Designing a nanobody against a MoaD/ThiS family protein

The target is a MoaD/ThiS family protein from Sphingomonas.

Target sequence: MERVTSAFEYEGLQMNVRFYGRLADLLGEQMKLDMADCSIGQLRAAIADRHPLARAEILSQRVRACVHDVIAGEDHLVGAGGTVEFFPPVSGG

Starting nanobody, numbered sequentially along the chain: QVQLVESGGGLVQAGGSLRLSCAASGFTSSNANMYWYRQAPGKEREWVAAISYKGDITEYADSVKGRFTISRDNAKNTVYLQMNSLKPEDTAVYYCYVFYDGEYWGQGTQVTVSA

The predicted pose of the binder on its target:
């Protein structure tokens, strides 16, 4: 247990989210969210609630999430200060 | 300080038109999606329209598709809602909304559509 005051990391804790392809067209390339520890599924829901424009895309089963360059499932936990990347499905030409 | 100020509401007959404006300040709005919501008496606030930060992507609630058009002028930090073919059920307070570093709502502008 740390001895730092409760306001130190918790007030400034933000999750960093990056978006690619169509997701970036809808949400921008980067987003910061004030969220404590959450699952990938909870993160998708939080983004969708704040951005109805992107709801269908961010909630799609075909959109993958990566944490530390590894594909992360919906129950994967991500802490404050972490980085999550969302990738749209790849379309063949 | 992020602020959103709606204007352009009023009383109009069914079948008429109104144009709402939302002037935004306190952030670089060209990097934020902008949304219109409305709340009718006795009902929950509902999403109406959205426009992407670049202005090239728009979406609408089914109840307003084909009648309402959202647009933006990023040089003026302003979002518009053109409402055509208005119906009495469109009567509501219309709110501008943005999520930037938090959730921000305007004060709302009343639209009343008489039969």
């Amino acid at each position: 247990m740390e001895r730092v005051t409760s306001a130190f990391e918790y007030e400034g804790l933000q999750m960093n989210v990056r978006f690619y392809g169509r997701l970036a067209d809808l949400l921008g390339e980067q987003m910061k969210l004030d969220m404590a520890d959450c699952s990938i599924g909870q993160l998708r829901a939080a983004i969708a609630d704040r951005h109805p424009l992107a709801r269908a895309e961010i909630l799609s089963q075909r959109v993958r999430a990566c944490v530390h360059d590894v594909i992360a499932g919906e129950d994967h936990l991500v802490g404050a200060g972490g980085t999550v990347e969302f990738f749209p499905p790849v379309s063949g030409g | 300080q992020v602020q959103l100020v709606e204007s352009g509401g009023g009383l109009v007959q069914a079948g008429g038109s109104l144009r709402l404006s939302c002037a935004a300040s306190g952030f670089t709005s060209s990097n934020a999606n902008m949304y219109w919501y409305r709340q009718a008496p006795g009902k929950e606030r509902e999403w109406v329209a959205a426009i992407s930060y670049k202005g090239d992507i728009t979406e609408y609630a089914d109840s307003v598709k084909g009648r309402f058009t959202i647009s933006r002028d990023n040089a003026k930090n302003t979002v518009y809602l053109q409402m055509n073919s208005l119906k009495p059920e469109d009567t509501a307070v219309y709110y501008c909304y943005v999520f930037y570093d938090g959730e921000y709502w305007g004060q709302g502008t009343q639209v009343t559509v008489s039969a």

All structures and binding effects described here come from computation, not from measurement.

The first candidate makes two substitutions in the nanobody, N33L in CDR1 and K54T in CDR2. Computed binding goes down sharply, and the model finds no reliable way to place the binder. N33 donates a hydrogen bond to the backbone of target L26, which leucine cannot do. K54 only brushes target D25, but threonine removes a positive charge near that acid. Either loss could matter, and the starting design remains the running best.

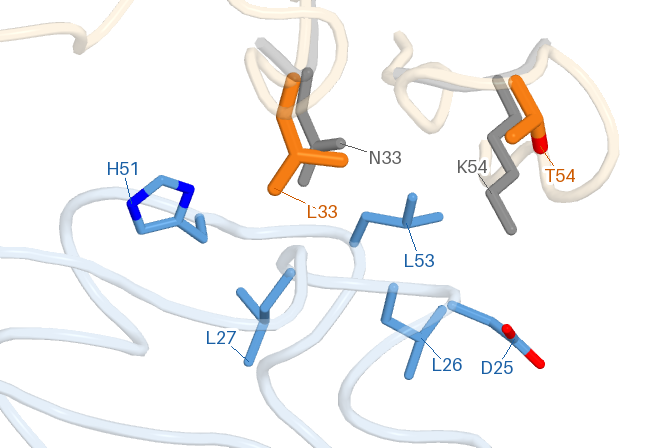
N33L and K54T near target D25, L26 and L27, with old side chains in gray, new ones in orange and target residues in blue. The close-ups each come from a single predicted structure, whose polar contacts are dashed; only those that persist from model to model count as bonds in the text.

The next candidate pairs Y53K in CDR2 with E103L in CDR3, and predicted affinity falls steeply. Binder Y53 hydrogen-bonds to the backbone of target A24 and rests against target G28, while binder E103 just grazes target R50. Glycine leaves the backbone exposed, a good surface for a flat ring and probably a poorer one for a flexible lysine. No dependable complex emerges to test that idea.

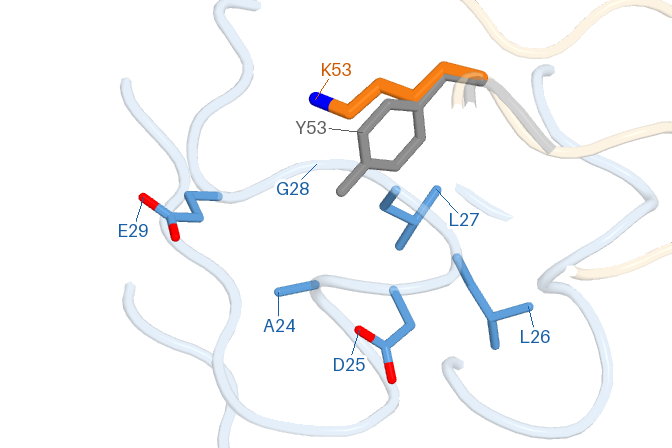
Y53K, overlaid on the earlier pose, beside target A24 and G28.

With A50F and I57Y, both in CDR2, the nanobody is far less likely to bind, by the model. Binder A50 sits against target L53, and binder I57 against target D25 and L26. Both substitutions put an aromatic ring where a smaller side chain already reaches the target. Crowding is a reasonable guess, though the binder's placement is too uncertain to show it.

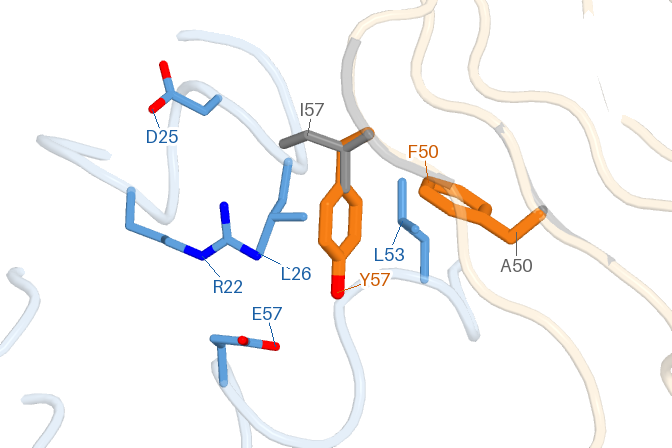
A50F and I57Y, overlaid on the earlier pose, near target D25, L26 and L53.

Combining N33Y with Y53L sends computed binding far down, with no credible pose. The original side chains hydrogen-bond to the backbone of target L26 and A24, respectively. Tyrosine at 33 carries its donor much farther out than asparagine does, and leucine at 53 has no side-chain donor, so both bonds are probably lost.

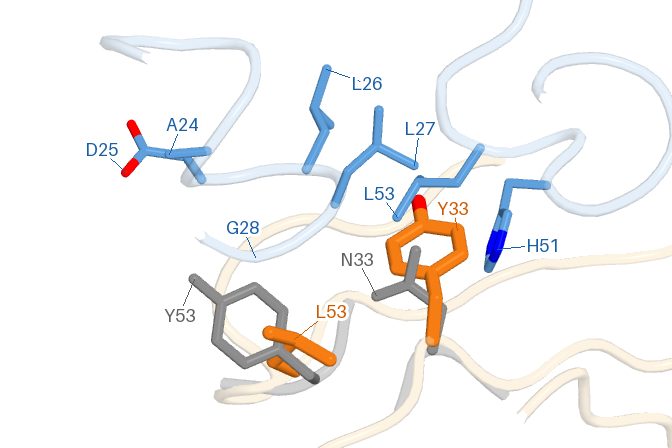
N33Y and Y53L, overlaid on the earlier pose, near target A24, L26 and G28.

I51E and Y53E come next, both in CDR2. Predicted affinity falls a long way, and the model cannot settle on a complex. The pair brings negative charge toward target D25 and removes the ring lying on target G28. Binder I51 hardly contacts target L53, but this position usually faces the nanobody's core, so a charge there might also disturb the fold.

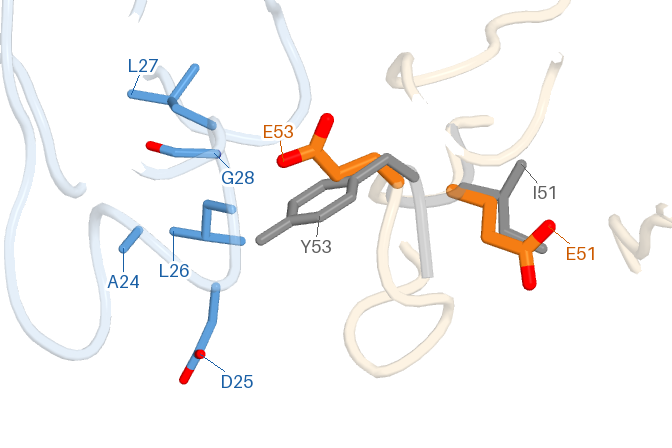
I51E and Y53E, overlaid on the earlier pose, near target A24, D25 and G28.

S52N is a single substitution in CDR2, and computed binding goes up. The serine only skims target D25 and L53, whereas the longer asparagine makes a hydrogen bond to the backbone of D25. Elsewhere, binder Y97 loses its bond to the backbone of target R50, but the new bond apparently outweighs this. The candidate becomes the running best.

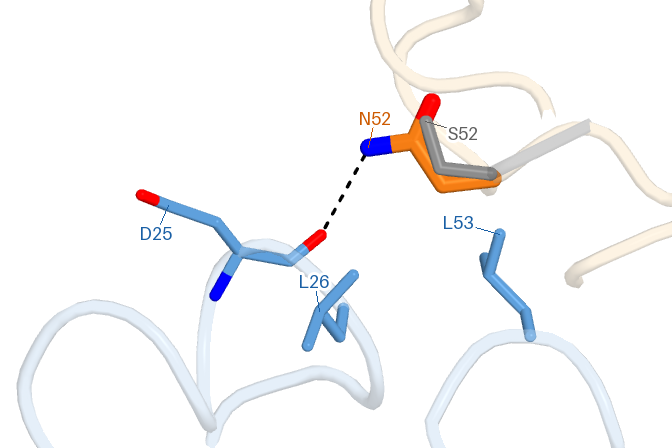
S52N beside target D25, L26 and L53.

On that background, Y35W in CDR1 together with Y53W makes the nanobody much less likely to bind, by the model, and leaves its position unresolved. Binder Y35 hydrogen-bonds to target H51 and lies against target H51, P52 and L53. Binder Y53 holds target A24 and G28. Tryptophan keeps both positions aromatic, but it is bulkier and lacks the hydroxyl, so an aromatic ring alone may not be enough.

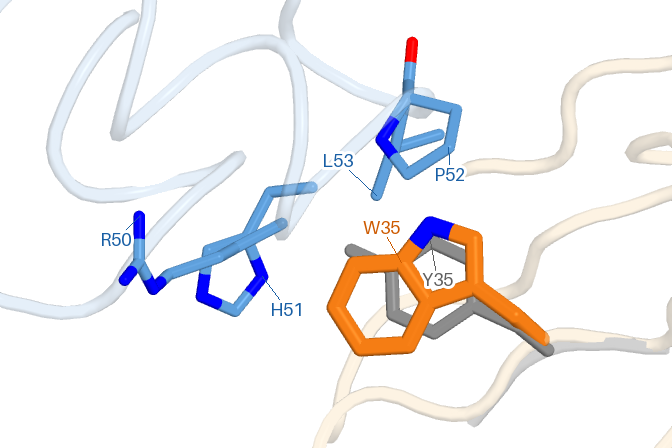
Y35W, overlaid on the earlier pose, beside target H51, P52 and L53.

Another candidate joins Y35W to A50G. Again predicted affinity falls heavily, without a trustworthy pose. Glycine removes the methyl group that touches target L53, and any room this frees does not rescue the tryptophan. Because this candidate and the previous one share Y35W, suspicion rests on that substitution, although it is never tested alone.

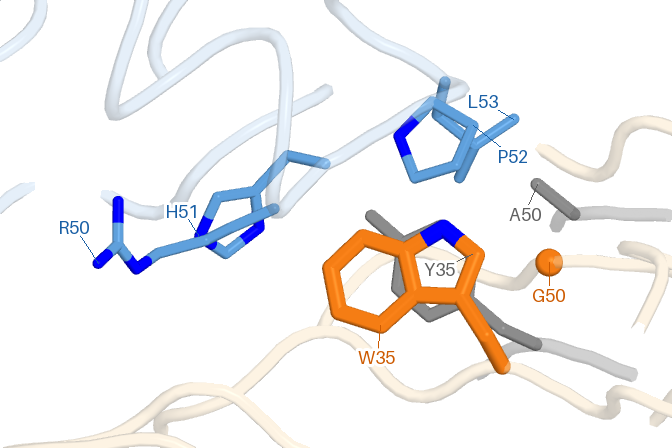
Y35W and A50G near target H51, P52 and L53.

In CDR3, Y100E and D101N are made together, and predicted affinity rises. Neither old residue has a steady contact with the target, nor does the new E100. Binder N101 comes lightly against target Q14 and K32. These contacts are too slight to explain the gain, though removing the charge at 101 may ease the approach to nearby target D34. Both substitutions join the running best.

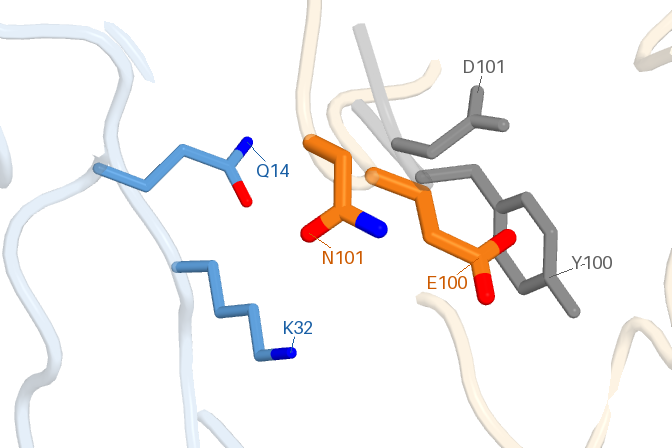
Y100E and D101N, with target Q14 and K32.

With E59D in CDR2 and G102R in CDR3, the nanobody is more likely to bind, by the model. The shorter D59 gives up most of the glutamate's contact with target L53. Binder R102 reaches the edge of target D34, where glycine had no steady contact, and binder F99 regains packing against target H51. Attraction between the arginine and D34 may help, but no salt bridge is seen and the two effects cannot be separated. Both substitutions are carried forward.

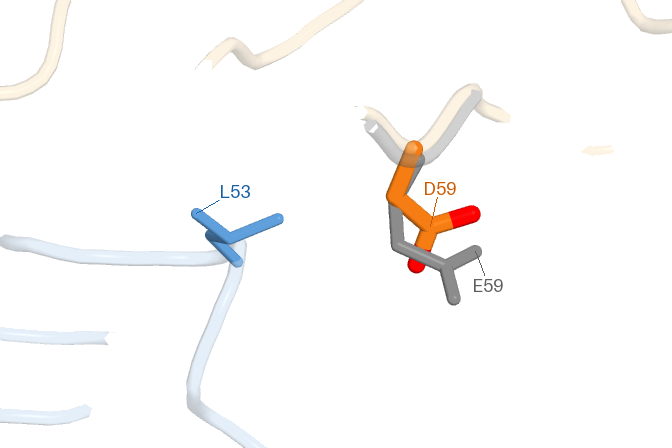
E59D beside target L53.

D59Y and F99I follow. Computed binding goes down drastically, and no convincing complex forms. Binder F99 lies across target L33, R50 and H51, and a shorter, branched isoleucine may fit that surface poorly. Tyrosine at 59 could also crowd target L53, which the aspartate scarcely reaches.

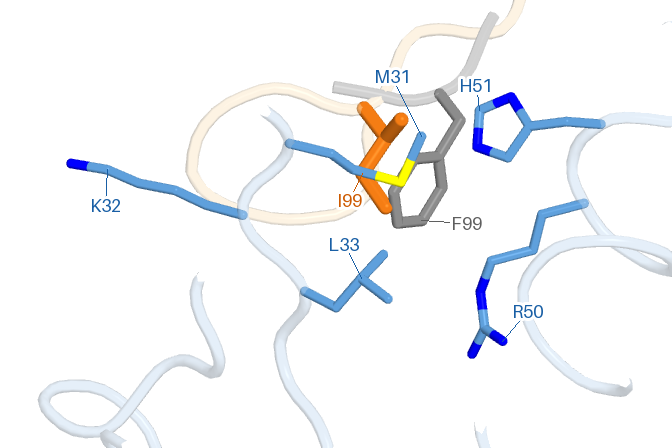
F99I near target L33, R50 and H51.

When CDR3 takes Y97K and F99S, predicted affinity rises. In the running best, Y97 rests on target R50 and is once more bonded to its backbone; K97 keeps the bond without the packing. S99 gives up the phenylalanine's contact with target L33, stays against target R50 and H51, and adds its own hydrogen bond to the R50 backbone.

The rest of the loop gains contacts too. Binder N101 now packs against target D34 and bonds to target R50 through its own backbone, while binder E103 settles against R50. Removing two large rings plausibly lets CDR3 lie closer to the target. This candidate becomes the running best.

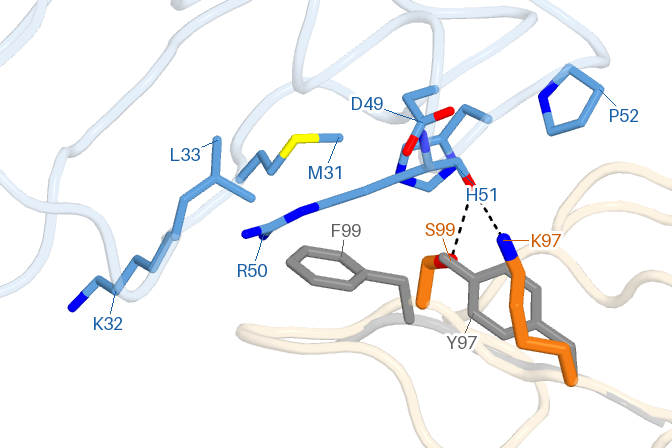
Y97K and F99S near target L33, R50 and H51.

The pair S99L and N101S makes binding far less likely, by the model, which no longer places the nanobody with confidence. Leucine cannot make the side-chain bond from S99 to the backbone of target R50. Binder N101 holds target D34 by packing and by both backbone and side-chain hydrogen bonds, and serine may be too short to preserve that arrangement.

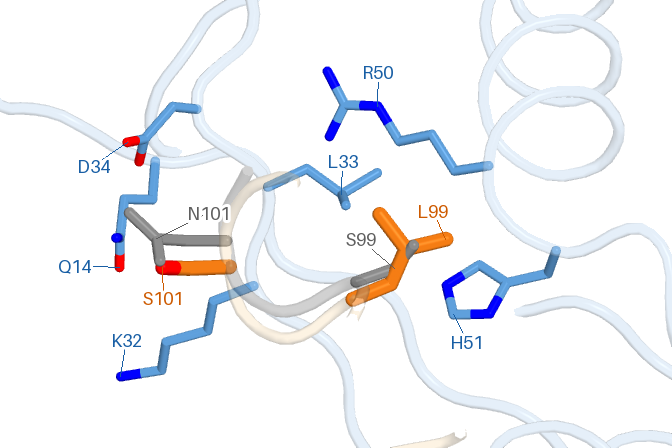
S99L and N101S, overlaid on the earlier pose, near target D34, R50 and H51.

N33I is tried alone, and computed binding goes down. Isoleucine packs against target L27 and H51, but the asparagine's hydrogen bond to the backbone of target L26 is gone. The added hydrophobic contact seems not to repay that loss, which also fits the earlier pairs containing N33L and N33Y. The running best keeps N33.

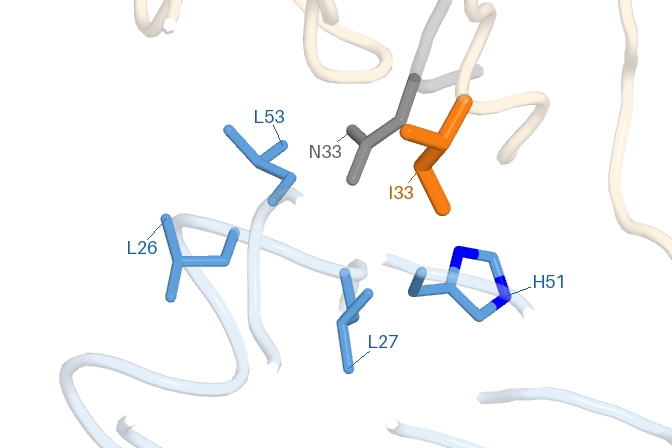
N33I beside target L26, L27 and H51.

For Y35V with N101D, predicted affinity falls sharply and the pose is uncertain. Valine has neither the hydroxyl to bond with target H51 nor the reach to cover target P52 and L53 as tyrosine does. The starting design tolerated D101, but this position now lies against target D34, where a second acid would probably be repelled.

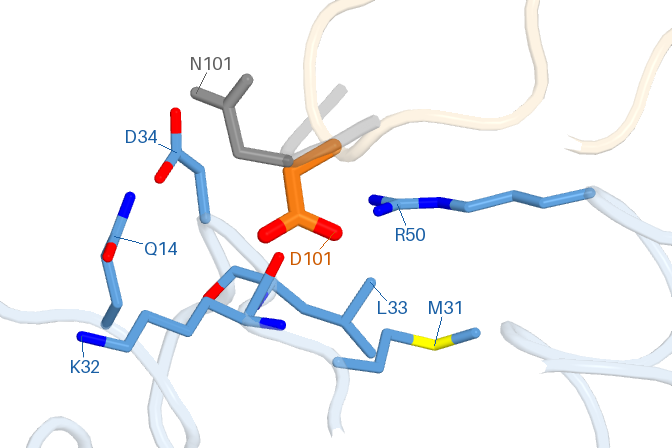
N101D, overlaid on the earlier pose, near target K32, D34 and R50.

With Y35D and S99G, computed binding goes down by a wide margin. Binder D35 keeps only the contact with target P52, losing target H51 and L53. Binder G99 loses the serine's hydrogen bond and merely grazes target R50 and H51. Binder N33 picks up packing and a hydrogen bond with target H51, and binder K97 bonds to the backbone of target D49, but these additions evidently fall short.

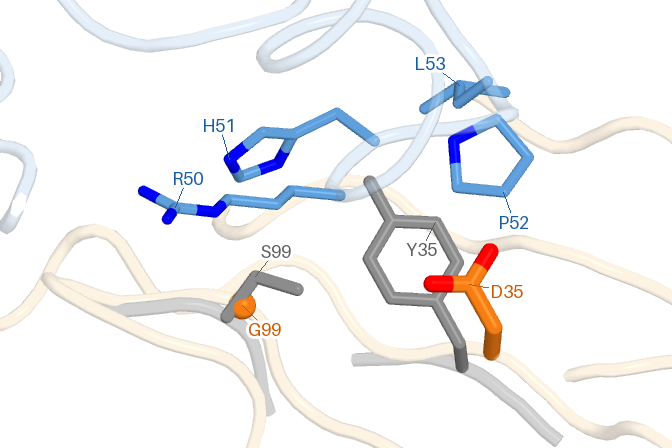
Y35D and S99G near target R50, H51, P52 and L53.

The best design overall is therefore the candidate that introduced Y97K and F99S, which also carries S52N, E59D, Y100E, D101N and G102R. Its predicted affinity is far above that of the start, and its interface is modelled with confidence.

Final sequence: QVQLVESGGGLVQAGGSLRLSCAASGFTSSNANMYWYRQAPGKEREWVAAINYKGDITDYADSVKGRFTISRDNAKNTVYLQMNSLKPEDTAVYYCKVSENREYWGQGTQVTVSA

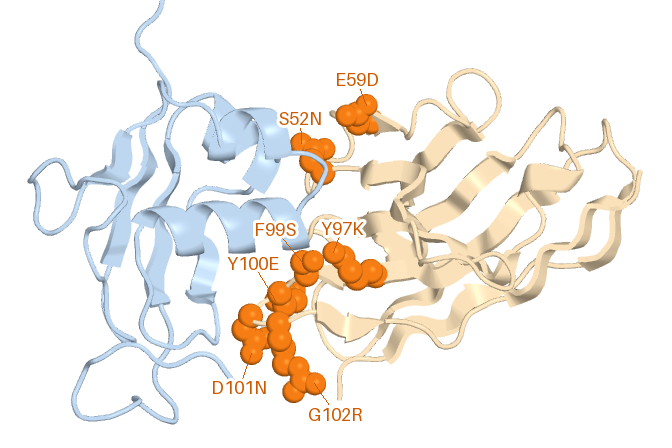
The final complex, with the target in pale blue, the binder in pale orange and side chains that differ from the start as orange spheres.

The predictions favor a binder that hydrogen-bonds to this target's exposed backbone. Along target A24 to G28, that means asparagines at binder positions 33 and 52 and a tyrosine at 53, supported by I57 and a salt bridge from K54 to target D25. The patch formed by target H51, P52 and L53 suits a tyrosine at binder position 35, with W47 against the proline and a small A50 against the leucine. In CDR3, the model favors K97 and S99 bonding to the backbone of target R50, E103 resting on that arginine, and a neutral N101 against target D34.

The predictions disfavor trading these hydrogen bonds for hydrophobic bulk, replacing either tyrosine, enlarging positions 50 and 57, and putting acids near target D25 or D34. Only the preferences for N33 and N52 rest on single substitutions; the rest are inferred from paired changes and modelled contacts.